Mutations in a nanobody designed against FliW

The starting design was a 126-residue nanobody directed at the flagellar assembly factor FliW from Bacillota, and it had no well-defined position on its target. All structures and changes in binding described here were computed, and none was measured in the laboratory. Residues are numbered sequentially along each chain, not by an antibody scheme.

Target sequence: MLKIKTKYFGQIEIDENKIITFVSGIVGFESLKKFILIDHPGNEQIKWLQSVEEPNFALPLVDPLLFFPDYSPTVSKEYISPLKIQSLADAVVLCVLTVPQDLKVTVNLKAPIILNPIESLADQIIAENPEYKTKHPIKLLSDANEGR

Starting nanobody: EVQLVESGGGLVQPGGSLRLSCAASGFTEGSVGMSWVRQAPGKGLEWIGRITDGGTTRYNPSLKSLVTISRDNSKNTLYLQMNSLRAEDTATYYCARQSTIDTPDVVSLFGQYDYWGQGTTVTVSS

Modelled complex:
Amino acid sequence: MLKIKTKYFGQIEIDENKIITFVSGIVGFESLKKFILIDHPGNEQIKWLQSVEEPNFALPLVDPLLFFPDYSPTVSKEYISPLKIQSLADAVVLCVLTVPQDLKVTVNLKAPIILNPIESLADQIIAENPEYKTKHPIKLLSDANEGR
Amino acid sequence: EVQLVESGGGLVQPGGSLRLSCAASGFTEGSVGMSWVRQAPGKGLEWIGRITDGGTTRYNPSLKSLVTISRDNSKNTLYLQMNSLRAEDTATYYCARQSTIDTPDVVSLFGQYDYWGQGTTVTVSS
């Protein structure tokens, strides 16, 4: 178990075996390579991609299929091959949320985060689909609606 | 020719259970990814879950305790088991096949729905 500091979750203990290594990094933050996924308290749709190296850096992510059942990003093999994914069925795909002050939440379908959960390797990769943009409006379910 | 035919819908009382079937022809069902999707009257499409060609399942978190996707390769058939049904589960239920792009230069993730069934209607009413 490893202790790390986080701005939003305080000091937490994490399993070193669950640390995710980004090969090229997140666009604009390429120097940060080590991350962990933290479940959002009270809303299982949201996961936080928390830097192990920088306590102030975490991104909220969702599974895009929850909002866009036909989401199918096409990516260059040059950028996905370093993730060492043997079967694409095993890949985890998560998209960054933007939650502005006016609460008009959007999801970035243009640049999904693609994770090989077996090798714990990930990257943010640009989808070549022209219909996918960085700000697609969505409506998150409230915690009161999760109780099914 | 590829065809998907859903069946097993009907009227069921609240709290009841139902198993829907999706019979595939023109391809081997277990060799591709498949999804279940539903549409309640007057609403948009809601993803229920998917099963990969390797058999891994993933579910909409709001439904994961109520549904199970399985397949029977000997019958070339995909199943959706639903439990503890409620009035809001009234919908037309569809199965859909997912096709991927895999060229020398690019690959698609998840795959696009290239074939849909006609749907089977489930009505949950006392």

The first candidate carried Val107Thr in CDR3 and was predicted to hold FliW more loosely than the starting design. It replaced a methyl group with a hydroxyl, but neither version could be placed reliably on the target, so no contact explained the loss. The starting sequence remained the working design.

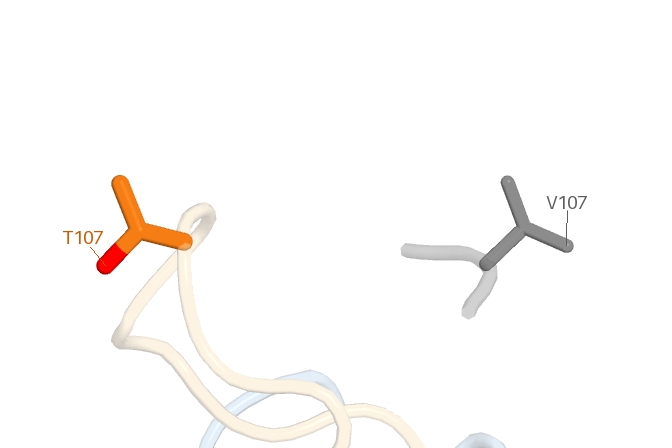
Val107Thr, with the old binder laid onto the new pose, the old side chain gray and the new one orange; target residues, blue in close-ups, are too distant to be drawn here. Dashes in these pictures mark polar contacts in a single prediction; the text follows the consensus of the predictions, so the two can differ.

Taken on its own, Ser108Thr appeared neutral for predicted binding. With an extra methyl group at this CDR3 position, the nanobody's placement stayed uncertain, and the serine was retained.

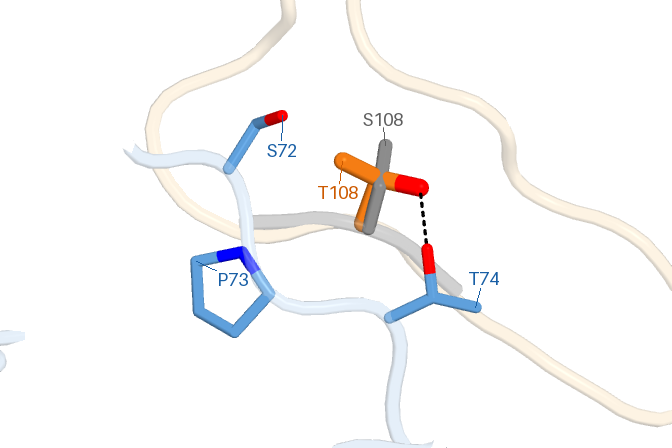
Ser108Thr beside target Ser72, Pro73 and Thr74.

With Gln112Arg, also in CDR3, computed affinity increased. The nanobody now took up a defined position, although the arginine itself only grazed target Ser72. A positive charge may have suited the surface around the acidic target Asp70, but the arginine's contacts did not establish this. The candidate became the working design.

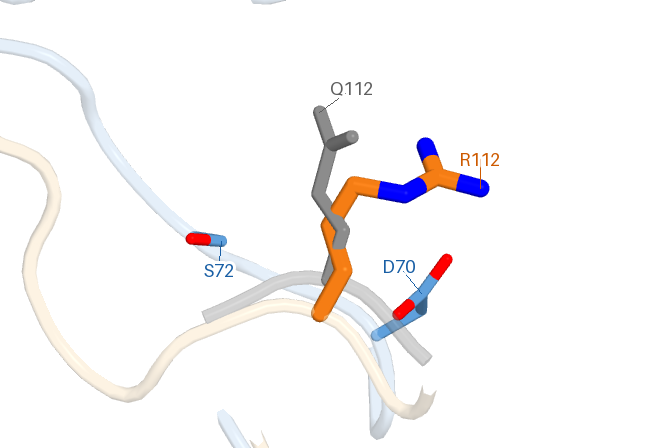
Gln112Arg with target Asp70 and Ser72.

Compared with this new working design, Ser108Arg was predicted to bind worse and was dropped. The serine had lain at the fringe of target Ser72, Pro73, Thr74 and Leu88, and with arginine the defined placement was lost. As threonine had been neutral, albeit in an earlier background, the length or charge of arginine was the likely difficulty.

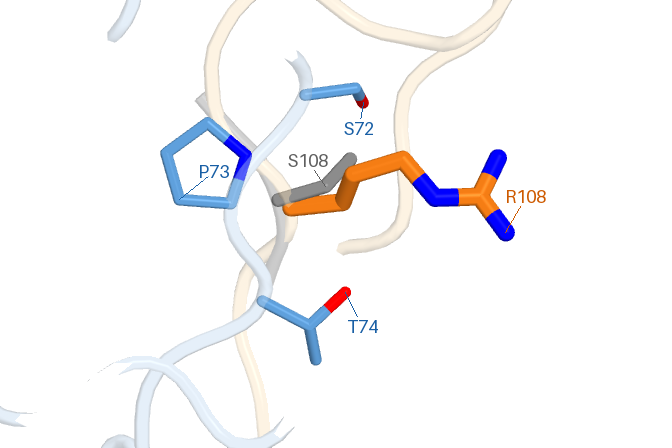
Ser108Arg beside target Ser72, Pro73 and Thr74.

After Phe110Tyr in CDR3, the modelled nanobody held on about as tightly as the working design. Phenylalanine had rested against target Leu65, Tyr71 and Val93. Tyrosine kept the Leu65 and Val93 contacts, lost that with Tyr71 and hydrogen-bonded to the Val93 backbone. Elsewhere, binder Arg86 met target Arg148, and binder Arg112 formed a salt bridge with target Glu131. These additions brought no net benefit, and the mutation was not kept.

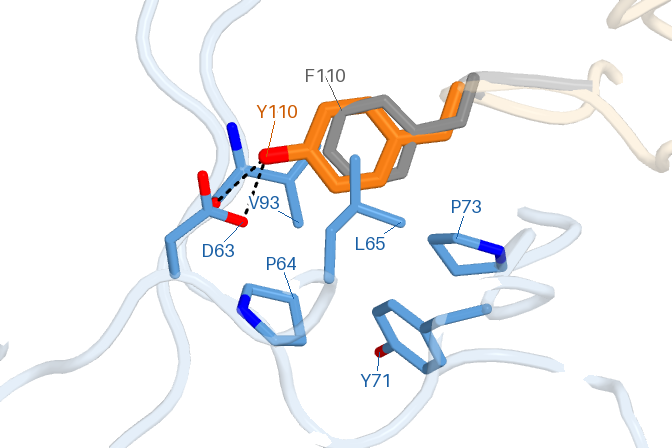
Phe110Tyr among target residues including Leu65, Tyr71 and Val93.

Taken together, Leu109Ile + Gly111Gln in CDR3 appeared to disfavor binding in the prediction. Binder Leu109 had nestled among target Pro73, Ile80, Leu88, Val93 and Ile114, with backbone hydrogen bonds to Ser72 and Pro73, while the Gly111 backbone also bonded to Ser72. The double mutant had no dependable placement and was set aside. Branching close to the backbone at 109 or added bulk at 111 could have disturbed the loop, but the effects were not separable.

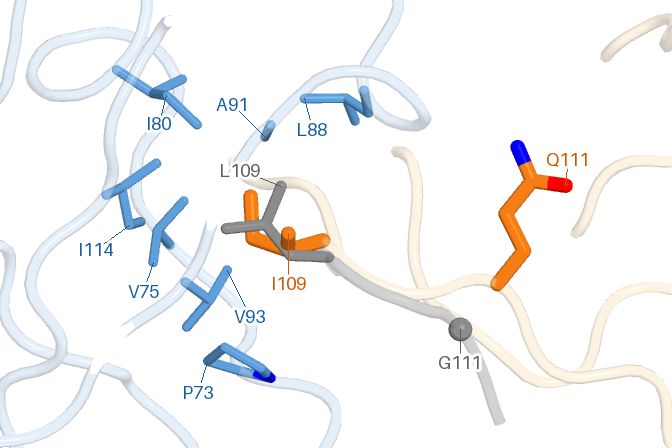
Leu109Ile + Gly111Gln with target residues including Pro73, Ile80, Leu88 and Val93.

With Phe110Asn + Tyr113Leu, both in CDR3, predicted affinity rose greatly. Asparagine preserved the contacts with target Leu65 and Val93 and exchanged packing against Tyr71 for a hydrogen bond to its backbone. At 113, tyrosine had lain against target Pro69 and Asp70 and bonded to the Pro69 backbone; leucine stayed against Pro69 and bonded through its own backbone to Asp70. Binder Val107 also gained contact with target Ile80. The smaller side chains may have let the loop settle closer, though neither mutation could be credited alone. Both entered the working design.

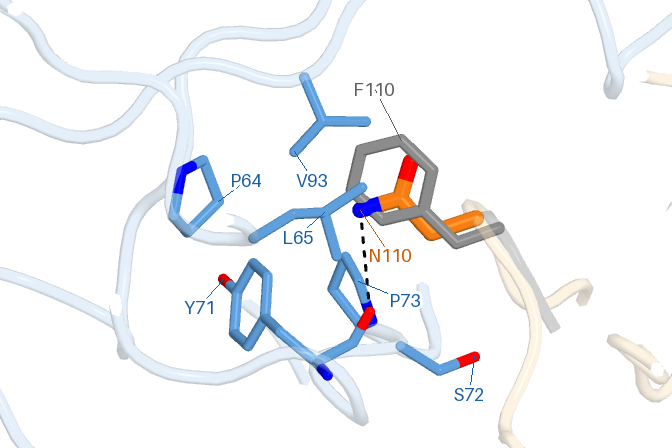
Phe110Asn with target residues including Leu65, Tyr71 and Val93.

Against that design, Val107Leu gave weaker computed binding. Both residues touched target Lys77, Ile80 and Leu88 and paired backbone to backbone with Val75, but in the mutant, binder Leu109 lost its contact with Leu88. The longer side chain may have crowded this shared hydrophobic patch. Valine was retained.

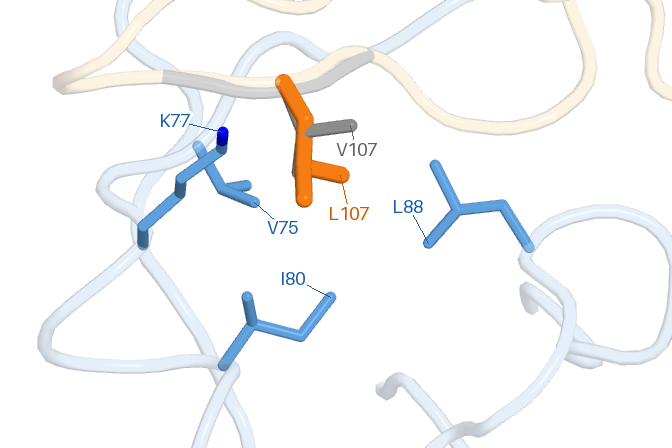
Val107Leu with target Val75, Lys77, Ile80 and Leu88.

After Pro104Asp, the nanobody was expected to bind about as tightly as before. Either residue at this CDR3 position only brushed target Lys77, and the added negative charge formed no salt bridge with it. The working design was unchanged.

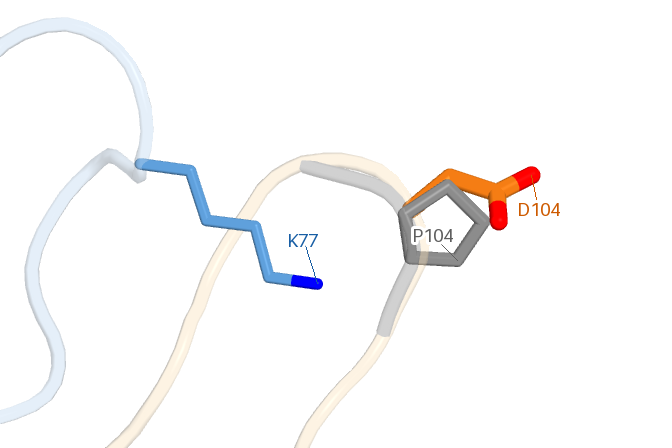
Pro104Asp near target Lys77.

The pair Gly111Leu + Arg112Tyr strongly disfavored predicted binding and was rejected. In the working design, the Gly111 backbone bonded to target Ser72, while Arg112 lay against Ser72 and formed salt bridges with target Asp70 and Glu131. The mutant could no longer be positioned with confidence. Tyrosine lacks the charge for those bridges, and leucine restricts the backbone more than glycine, so either could have contributed.

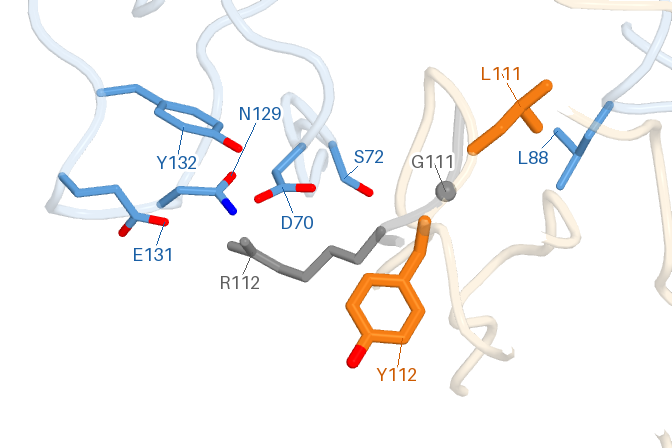
Gly111Leu + Arg112Tyr with target residues including Asp70, Ser72 and Glu131.

With Gly111Ser alone, computed affinity fell sharply. The backbone hydrogen bond to target Ser72 gave way to marginal contact with Tyr71 and Ser72. Binder Asn110 also lost its hydrogen bond to target Tyr71, and Leu113 its bond to Asp70. Such disruption from a small side chain suggested that the loop needed the compactness or backbone freedom of glycine, which was kept.

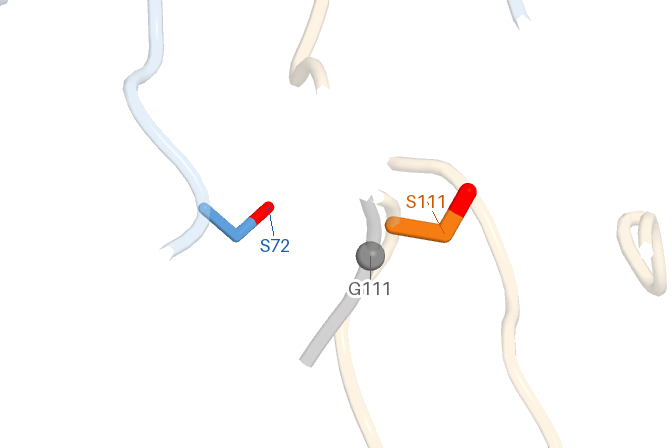
Gly111Ser beside target Ser72.

Relative to the working design, Glu29Ile in CDR1 was predicted to bind better, and it was carried forward. Neither residue made a persistent contact with FliW, so the contacts did not explain the gain. An indirect effect on loop shape or overall charge was possible.

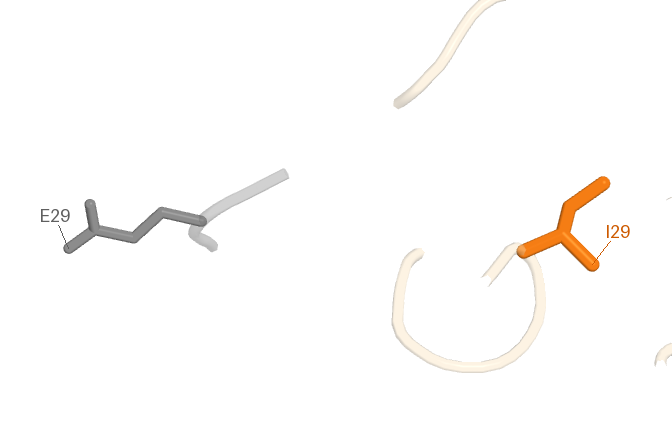
Glu29Ile, with the old binder laid onto the new pose and no target residue near enough to draw.

After Arg58Asn + Asp105Phe, the modelled nanobody held the target far more loosely. Arg58 in CDR2 had formed a salt bridge with target Asp63, and Asp105 in CDR3 had paired with the backbone of target Lys77. The mutant lacked a reliable binding position and was discarded. Loss of the salt bridge, a bulky ring at 105, or both may have been responsible.

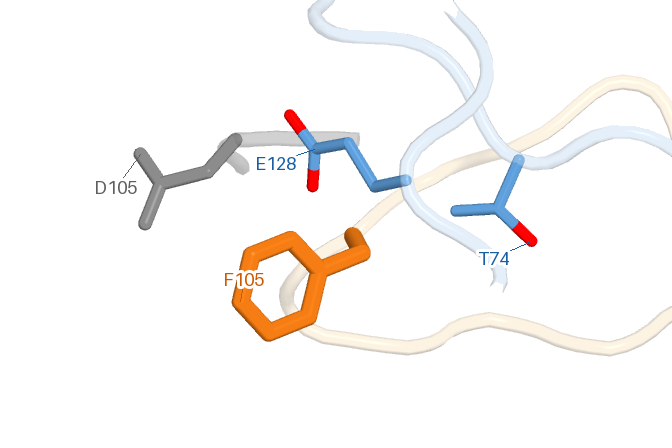
Asp105Phe, with the variant laid onto the earlier design's pose and target Thr74 and Glu128 drawn.

By itself, Pro104Glu appeared to leave predicted binding unchanged, and it was not adopted. Like proline and aspartate, glutamate only skimmed target Lys77, suggesting that this side chain contributed little to the interface.

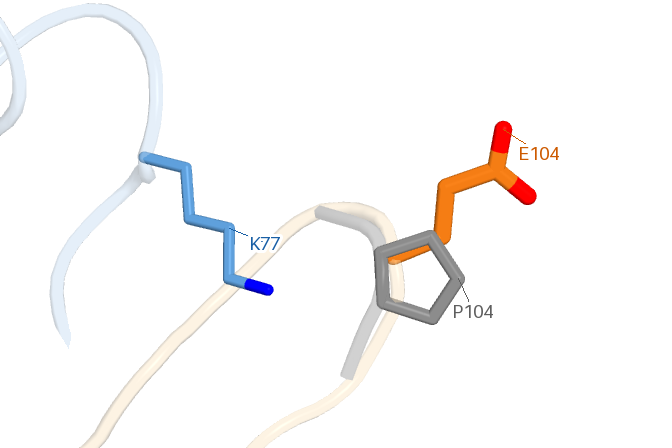
Pro104Glu near target Lys77.

With Arg58Tyr, expected affinity decreased relative to the working design. The salt bridge to target Asp63 was replaced by glancing contact with Ala89 and Asp90. A neutral ring apparently could not make up for the charge pair, and arginine was retained.

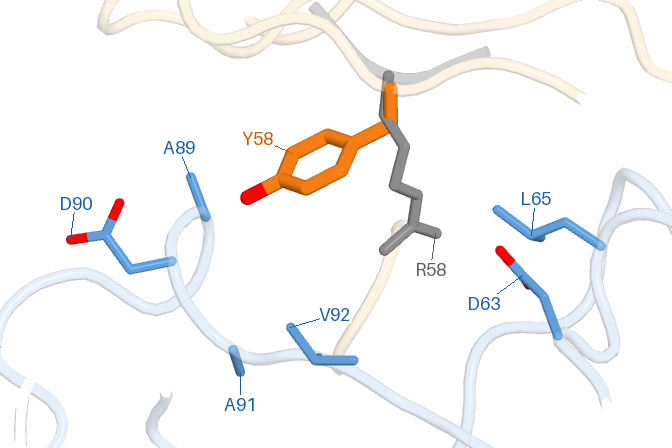
Arg58Tyr with target residues including Asp63, Ala89 and Asp90.

The best design overall carried Glu29Ile + Phe110Asn + Gln112Arg + Tyr113Leu. It was predicted to bind far better than the starting nanobody, with a confidently modelled interface.

Final sequence: EVQLVESGGGLVQPGGSLRLSCAASGFTIGSVGMSWVRQAPGKGLEWIGRITDGGTTRYNPSLKSLVTISRDNSKNTLYLQMNSLRAEDTATYYCARQSTIDTPDVVSLNGRLDYWGQGTTVTVSS

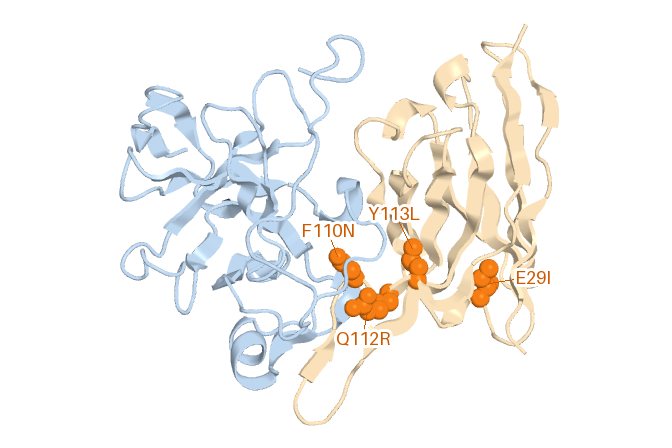
The final complex, with FliW pale blue, the nanobody pale orange and the side chains that differ from the start as orange spheres.

Overall, the predictions favored a CDR3 running along FliW from Pro69 to Lys77, secured largely by backbone hydrogen bonds. Binder Val107 and Leu109 supplied aliphatic side chains to the hydrophobic patch around target Ile80 and Leu88. Glycine was preferred at 111, and asparagine at 110 with leucine at 113 was preferred to the original aromatic pair. Arginine suited both 112, facing target Asp70 and Glu131, and 58, facing target Asp63. Framework residues Val37, Trp47, Asn60 and Pro61, which were not varied, covered target Leu65, Leu66 and Pro69. Away from direct contact, isoleucine was favored over glutamate at binder position 29, while the peripheral position 104 tolerated either acidic residue. The predictions argued against adding a side chain at 111, removing either arginine's charge, placing arginine at 108, or exchanging Val107 for a more polar or longer residue.